# Designing a minibinder against a UspA domain

The target is a UspA domain-containing protein from Actinomycetota, possibly a single domain of a longer chain.

Target sequence: MTRPVLVGWSGSEVSNRAVEVAAGFAERRGVALRVVLGWDFLDQPGYEFDPQITPEKVQKTLERAVVAVRERHPSVLITCEALMGWAPAVVTEAAEFADLLVLGRSDKTKGHFGDWSPDVLVRRVRVPVVYVP

The starting design is an 85-residue minibinder: SSLEDFDVELLGKDPDPDYVIQIEIRAKDDFPVVLNFHRGDFKTDEEIRDYLRSKLEPARMVYPDMDDDDVDDLVERSFDIIKSN

Computed backbone of the complex, before any changes:
Amino acid sequence: MTRPVLVGWSGSEVSNRAVEVAAGFAERRGVALRVVLGWDFLDQPGYEFDPQITPEKVQKTLERAVVAVRERHPSVLITCEALMGWAPAVVTEAAEFADLLVLGRSDKTKGHFGDWSPDVLVRRVRVPVVYVP
Amino acid sequence: SSLEDFDVELLGKDPDPDYVIQIEIRAKDDFPVVLNFHRGDFKTDEEIRDYLRSKLEPARMVYPDMDDDDVDDLVERSFDIIKSN
């Protein structure tokens, strides 16, 4: 029984790059890739707010986002799940069942300390973490 | 080998809530791998080394040229950081 590579996706360009990088890691190791999206009605994926969003729409958005990744990495079993919740918490909890966590670092927080970002929760993760810029 | 020596550095210590020690491992300009060590999780040096080894094995997917000797070396260097802090 092998544990997957876990990657967080938010609909941002950096999270798209993170998924691609994570797929490469999973391919190299011969393990599955698990893509998770933590979201809620006020923190939706992508760039547009949809006042009529539903969990089904969010899951479909995530499924569409991985279609091209599957085509580029046909040997990697990719699963994806949109889970309602604060994204850092969703990812941190999911990481308990992974061998590696990959995250996009979208912050332009020059000079900021990690204490002011979701990174504080990620410090509780007990698996290796890779940040993709 | 084409693989350069790995850098292993203390990235930070967080005394709250549970004395987390963060160790950064990096080959050259590749993606760094960050390990979080929770001081309260372990009782013996052997448990610490076993933990470090178990977390460095998956790091091979980031650094494909990392061999068994590299893992052994990184375990001991990471262990030394933990014992010094």

The binder's third strand lies along the target, pairing its Val34 backbone with target Val129. Binder Asp14, His38 and Asp41 meet a target loop bearing Arg123, Arg124 and Arg126, while binder Met61 and Val62, on the first helix, rest against a hydrophobic patch around target Phe25 and Leu100. All structures and binding effects here are computational judgments of a modelled interface, not measurements.

Each mutant is built on the current lead, initially the starting design, and compared with it. Substitutions are always in the binder.

## 1. Positions 18 and 60

In this binder, asparagine in place of Asp18 and alanine in place of Arg60 do not alter predicted binding. Loop residue Asp18 only grazes target Arg124, and helical Arg60 only grazes target Arg29. Neither replacement makes a steady contact, so little seems at stake, and the lead stays.

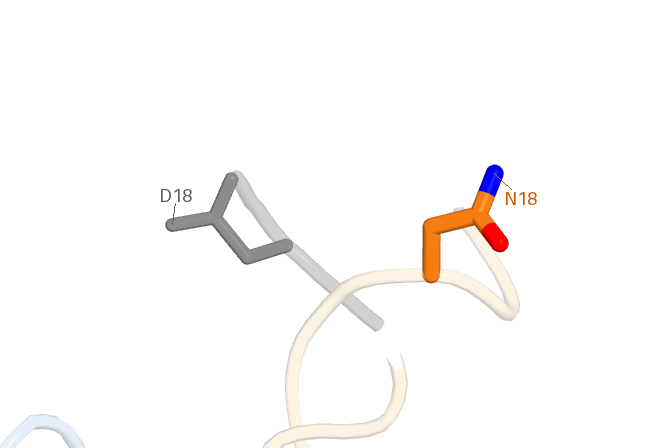
Asparagine in place of Asp18, with no target residue near enough to draw; close-ups show old side chains gray, new ones orange and target residues blue. Throughout, dashed lines are the polar contacts of just the one model drawn; the text goes by what most predictions agree on, which may be fewer bonds.

## 2. Positions 55 and 58

With asparagine in place of Lys55 and arginine in place of Pro58, predicted binding gets better. On the helix, Asn55 keeps the hydrogen bond to the target's Arg126 backbone and shifts its packing from that residue to Val127. Arg58 adds a salt bridge to target Asp99, which proline merely touched, despite nearing target Arg3.

That bridge may help, as may removing a lysine from beside an arginine, but their shares cannot be separated. This mutant becomes the current lead.

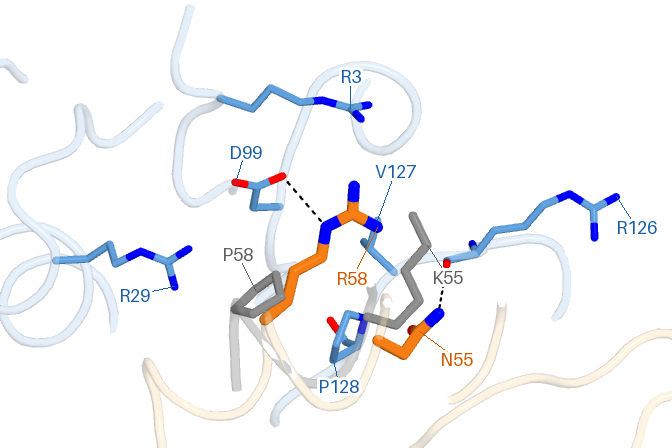
Asparagine in place of Lys55 and arginine in place of Pro58, near target Asp99, Arg126 and Pro128.

## 3. Positions 31 and 64

Modelled binding holds with leucine in place of Phe31 and tyrosine in place of Pro64. Both sit in loops. The smaller Leu31 keeps target Val130 but loses Val21, Phe25, Val132 and Pro133, while Tyr64 meets target Arg28 as proline did. The contacts do not explain why this costs so little. Neither substitution is kept.

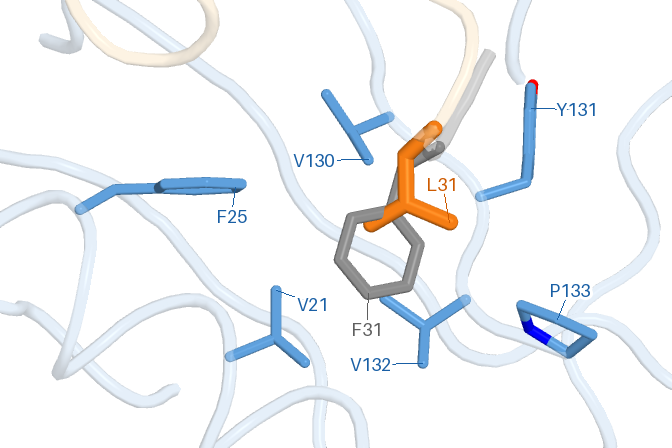
Leucine in place of Phe31, near target Val21, Phe25 and Val130.

## 4. Positions 34 and 61

Isoleucine in place of Val34 and leucine in place of Met61 are expected to leave binding as is. Ile34 preserves the strand pairing and the contact with target Tyr131. Leu61 gives up a backbone hydrogen bond to target Arg28 but reaches Val5 and Val31. Both exchanges conserve hydrophobic character, and the lead is unchanged.

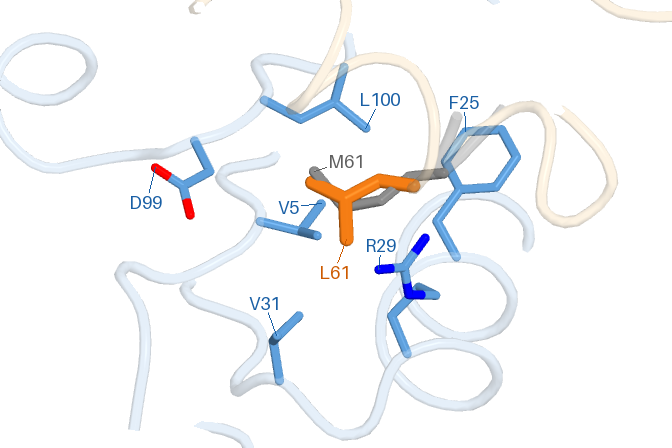
Leucine in place of Met61, among target Val5, Val31 and Leu100.

## 5. Positions 36, 38 and 62

With tyrosine in place of Asn36, aspartate in place of His38 and phenylalanine in place of Val62, estimated affinity is lower than the current lead's. On the third strand, Tyr36 leaves target Arg123 and Val125 for Pro118, Leu121 and Tyr131, and Asp38 loses histidine's hold on the arginine loop. Phe62 spreads farther over the hydrophobic patch than valine does. More contact evidently need not mean a better fit, and the mutant is dropped.

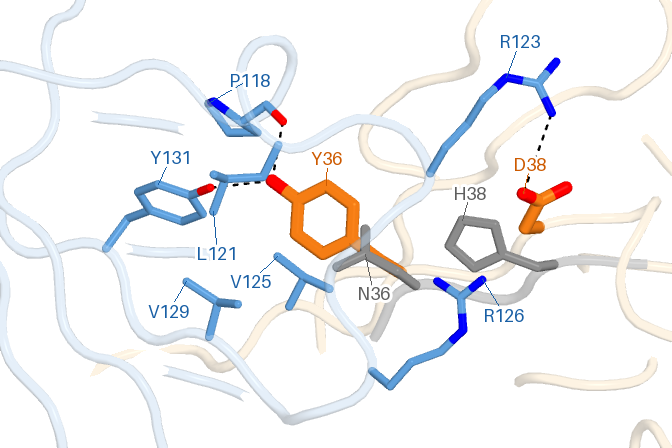
Tyrosine in place of Asn36 and aspartate in place of His38, near target Pro118, Arg123 and Tyr131.

## 6. Positions 38 and 41

In this binder, lysine in place of His38 and asparagine in place of Asp41 make no clear difference to computed binding. Lys38 loses the hydrogen bond to the target's Arg123 backbone and brings positive charge near Arg124. Asn41, in a loop, forfeits the salt bridge to target Arg126. These exposed interactions may be worth little in water. The lead stays.

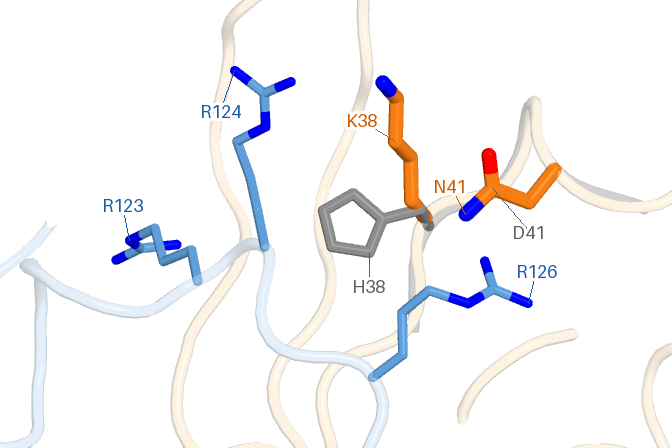
Lysine in place of His38 and asparagine in place of Asp41, beside target Arg123, Arg124 and Arg126.

## 7. Positions 61 and 62

Now, when it comes to leucine in place of Met61 and glutamine in place of Val62, predicted binding gets worse. Both positions lose target Leu100, leaving Leu61 on Arg29 and Gln62 on Phe25. Since mutant 4 tolerates Leu61, the likelier cause is a polar amide on a hydrophobic surface. The pair is discarded.

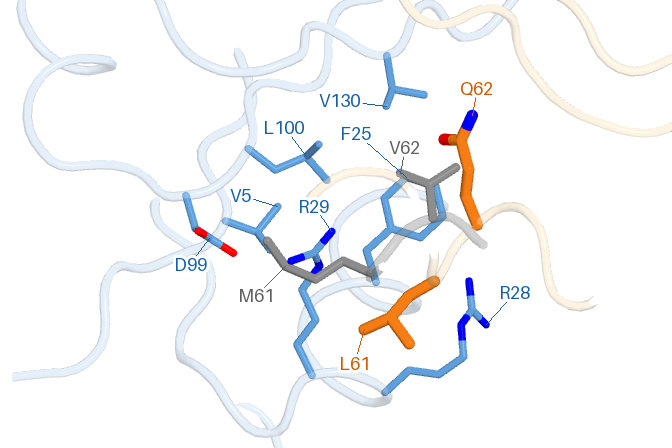
Leucine in place of Met61 and glutamine in place of Val62, near target Phe25, Arg29 and Leu100.

## 8. Positions 22, 36 and 64

Modelled binding worsens with histidine in place of Gln22, glutamate in place of Asn36 and glutamine in place of Pro64. On the second strand, His22 trades a hydrogen bond to the target's Asp119 backbone for contact with Leu121. Glu36 bonds to the backbone of target Arg124 instead of Val125, and Gln64 stays against Arg28. Disturbed hydrogen bonding along this loop may be responsible, and none of the three is kept.

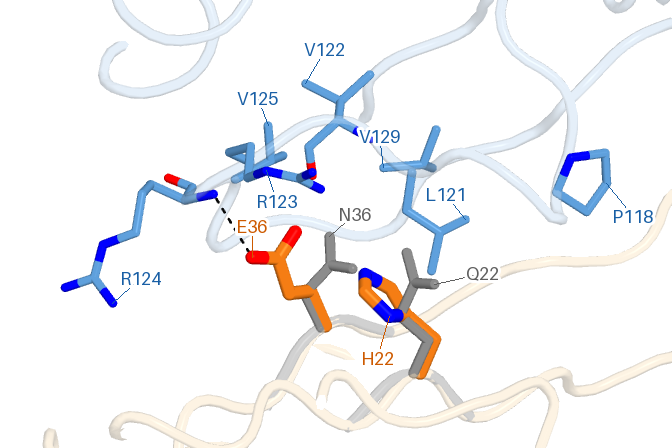
Glutamate in place of Asn36 and histidine in place of Gln22, near target Leu121, Arg123 and Arg124.

## 9. Positions 36, 58 and 61

Serine in place of Asn36, asparagine in place of Arg58 and leucine in place of Met61 are expected to leave binding about level. Ser36 scarcely reaches the target, while Leu61 again finds target Val5 and Val31. Asn58 replaces the salt bridge with a hydrogen bond to the target's Asp99 backbone, so the bridge appears dispensable in this combination. The lead stands.

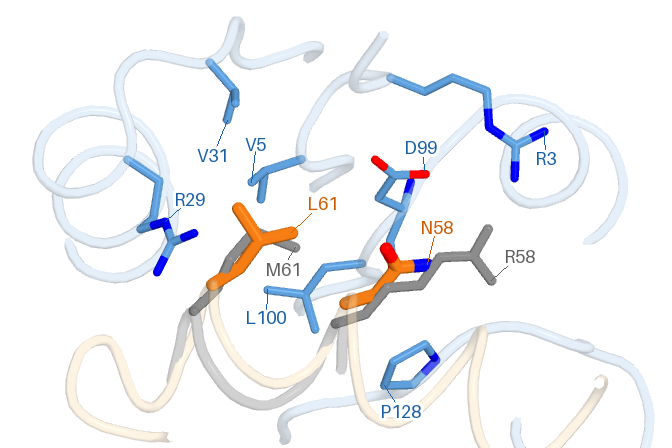
Leucine in place of Met61 and asparagine in place of Arg58, near target Val31, Asp99 and Leu100.

## 10. Positions 16 and 64

With isoleucine in place of Asp16 and lysine in place of Pro64, estimated affinity is close to the current lead's. Loop position 16 has no steady target contact either way, and Lys64 lies against target Arg28 just as proline does. Both sites look permissive, and neither change is adopted.

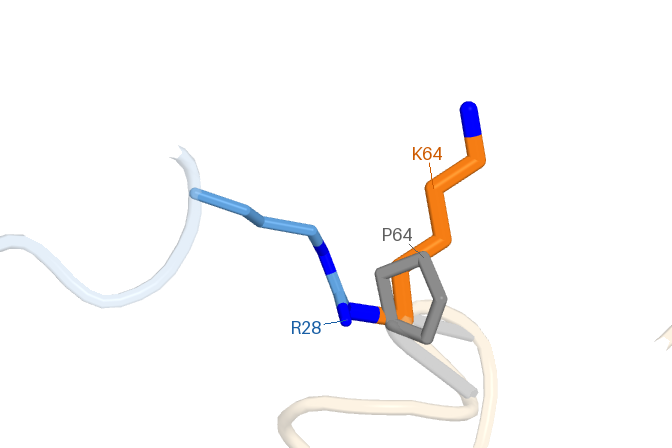
Lysine in place of Pro64, beside target Arg28.

## 11. Positions 58 and 61

In this binder, tyrosine in place of Arg58 and glutamine in place of Met61 sharply reduce predicted binding. Tyr58 hydrogen-bonds to target Asp99 but cannot form a salt bridge. Gln61 loses Asp99 and sets a polar group against target Leu100. Ring bulk at 58, polarity at 61 or both could account for the fall, and the mutant is dropped.

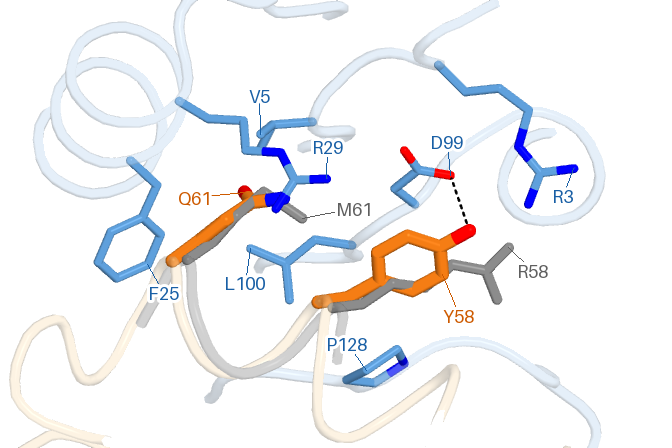
Glutamine in place of Met61 and tyrosine in place of Arg58, near target Arg29, Asp99 and Leu100.

## 12. Positions 18, 55 and 61

With glutamate in place of Asp18, arginine in place of Asn55 and glutamate in place of Met61, computed binding gets worse. Glu18 loses the salt bridge that Asp18 makes to target Arg124 in the lead, and Arg55 loses target Val127. Glu61 gains a bridge to target Arg29 but leaves Leu100, as does the binder's Val62. The new charge pair probably cannot repay the lost packing, so the lead remains.

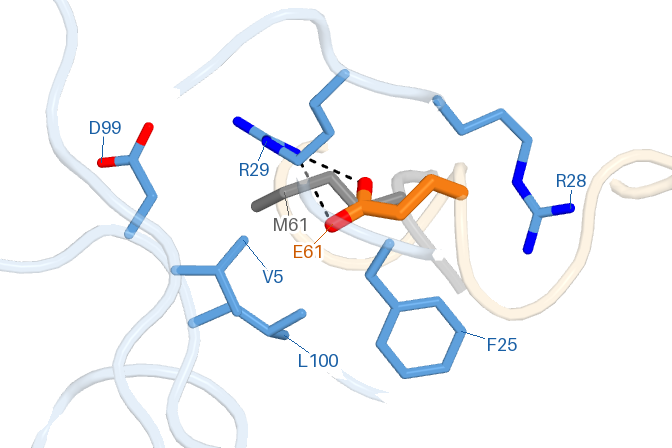
Glutamate in place of Met61, near target Phe25, Arg29 and Leu100.

## 13. Positions 14 and 20

Modelled binding holds with glutamate in place of Asp14 and isoleucine in place of Val20. On the first strand, Glu14 still touches target Arg123 but without the salt bridge. On the second, Ile20 leans on that arginine, which valine hardly reaches. The changes may offset each other or both be minor, and neither is kept.

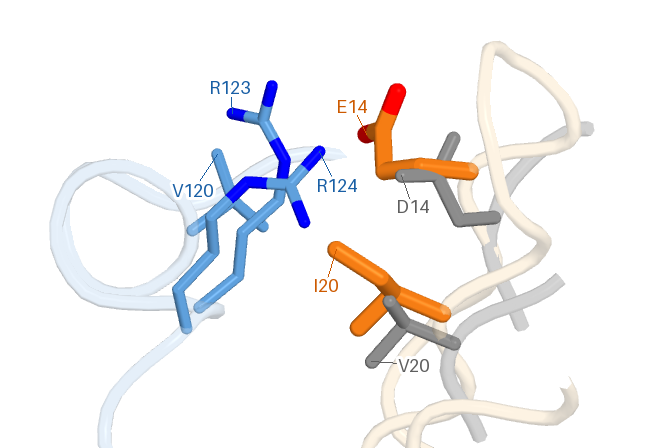
Glutamate in place of Asp14 and isoleucine in place of Val20, near target Arg123.

## 14. Positions 36, 41 and 58

Glutamate in place of Asn36, glutamate in place of Asp41 and tryptophan in place of Arg58 are expected to weaken binding greatly. Glu36 loses the hydrogen bond to the target's Val125 backbone, although Glu41 now bridges target Arg124 as well as Arg126. Trp58 exchanges the salt bridge to target Asp99 for a hydrogen bond. Both Glu36 and a ring at 58 echo earlier losses, so either may be to blame. The mutant is discarded.

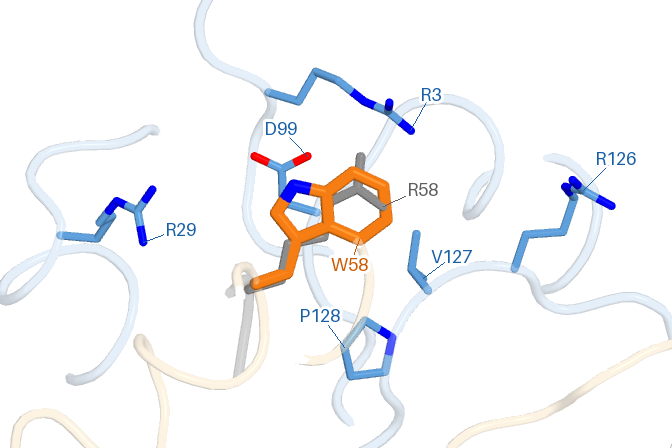
Tryptophan in place of Arg58, near target Asp99, Val127 and Pro128.

## 15. Positions 20, 34 and 61

With leucine in place of Val20, threonine in place of Val34 and leucine in place of Met61, estimated affinity is higher than the current lead's. Leu20 packs against target Arg123, Thr34 preserves the strand pairing, and Leu61 adds target Val31. Closer nonpolar packing is a plausible reason, but Leu61 brings no gain in earlier combinations, so credit belongs to the set. All three pass into the new lead.

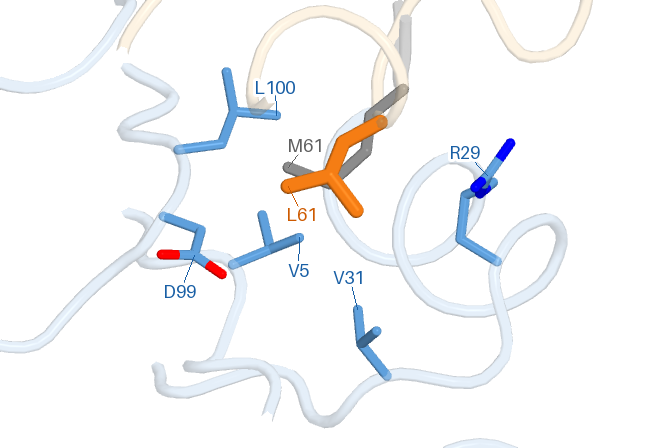
Leucine in place of Met61, among target Arg29, Val31, Asp99 and Leu100.

## 16. Positions 22 and 61

In this binder, aspartate in place of Gln22 and aspartate in place of Leu61 severely reduce predicted binding. Position 22 only brushes target Arg123 before and after. Asp61 forms a salt bridge with target Arg29, but abandons Val31 and Leu100 and approaches the like-charged Asp99. That points to position 61 as the likelier cause, and the lead stays.

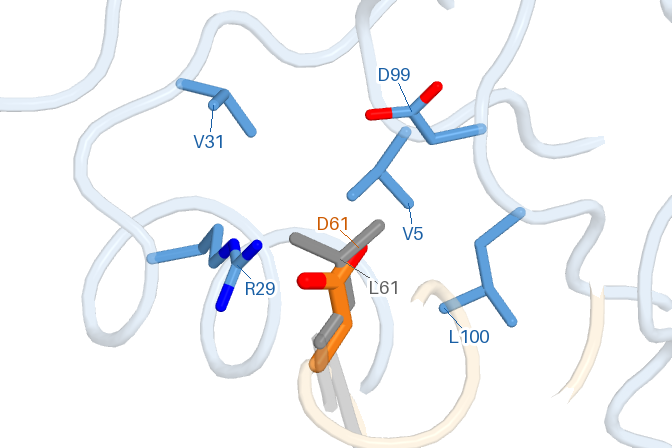
Aspartate in place of Leu61, near target Arg29, Asp99 and Leu100.

## 17. Positions 20 and 34

As for histidine in place of Leu20 and valine in place of Thr34, computed binding stays where it was. His20 still rests on target Arg123, and Val34 keeps the contacts with target Val129 and Tyr131. Strand pairing uses backbone atoms, which probably explains why valine, isoleucine and threonine all serve. The lead is unchanged.

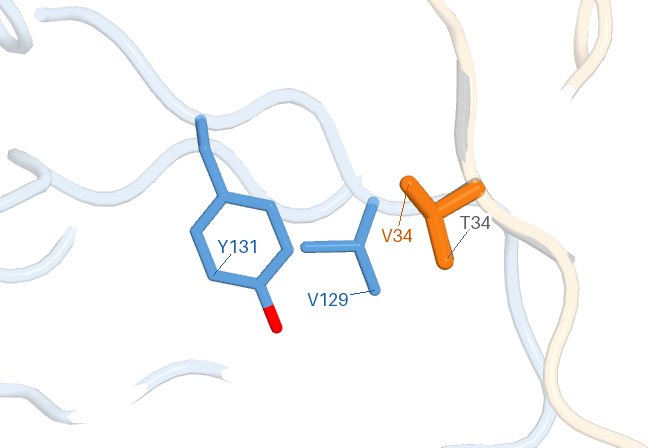
Valine in place of Thr34, beside target Val129 and Tyr131.

## 18. Positions 20, 35 and 38

Modelled binding worsens with isoleucine in place of Leu20, alanine in place of Leu35 and tyrosine in place of His38. Ile20 keeps target Arg123, but Ala35, on the third strand, no longer reaches target Pro128. Tyr38 loses histidine's hydrogen bonds to target Arg123 and Arg124. Because mutant 6 tolerates losing histidine, the missing leucine is a reasonable suspect, though the ring's bulk could also matter. The mutant is dropped.

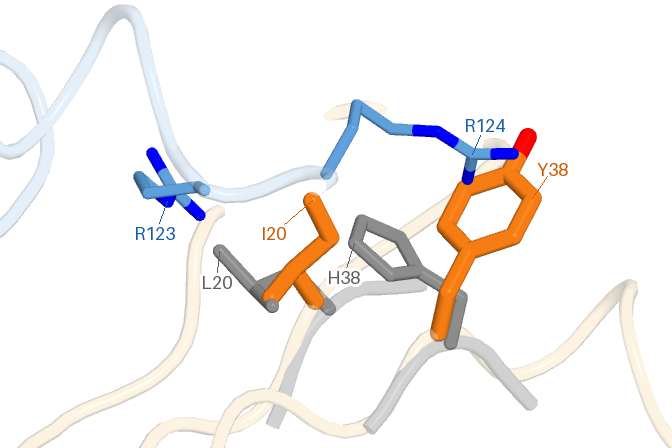
Tyrosine in place of His38 and isoleucine in place of Leu20, beside target Arg123 and Arg124.

## The final design

The best design overall is mutant 15, which carries Leu20, Thr34, Asn55, Arg58 and Leu61. Its interface is confidently modelled, and it is predicted to bind far better than the starting design.

Final sequence: SSLEDFDVELLGKDPDPDYLIQIEIRAKDDFPVTLNFHRGDFKTDEEIRDYLRSNLERARLVYPDMDDDDVDDLVERSFDIIKSN

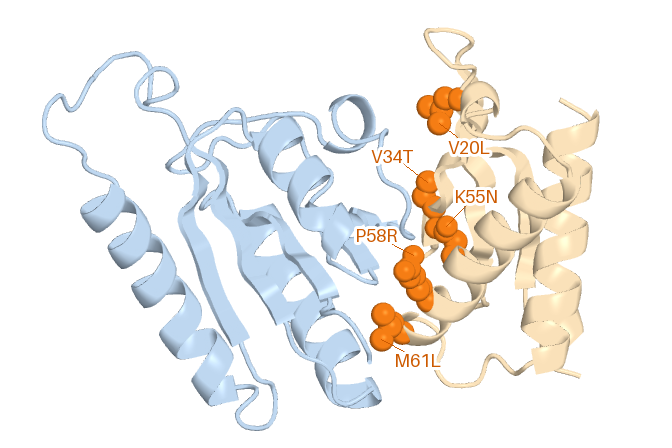
The whole final complex, with the target pale blue, the binder pale orange and side chains that differ from the start as orange spheres.

## What this target wants

The predictions favor a binder strand paired with target Val129, with a beta-branched residue at 34 and with Val33 and Leu35 against target Pro128. They also favor moderately sized hydrophobic side chains at binder positions 61 and 62, covering the patch around target Phe25, Val31 and Leu100. Every mutant with a polar or acidic residue at either position fares worse, even when it gains a salt bridge.

Along the binder's helix, the models prefer asparagine at 55, bonded to the target's Arg126 backbone, and arginine or asparagine at 58, facing target Asp99. Near the target's arginine loop they accept leucine or histidine at binder position 20 and a small polar residue at 36. Individual salt bridges to that loop appear negotiable, and binder position 64 is permissive.

Aromatic rings at 58, glutamate or tyrosine at 36 and alanine at 35 appear only in designs predicted to bind less well. They are best avoided, although none is tested alone.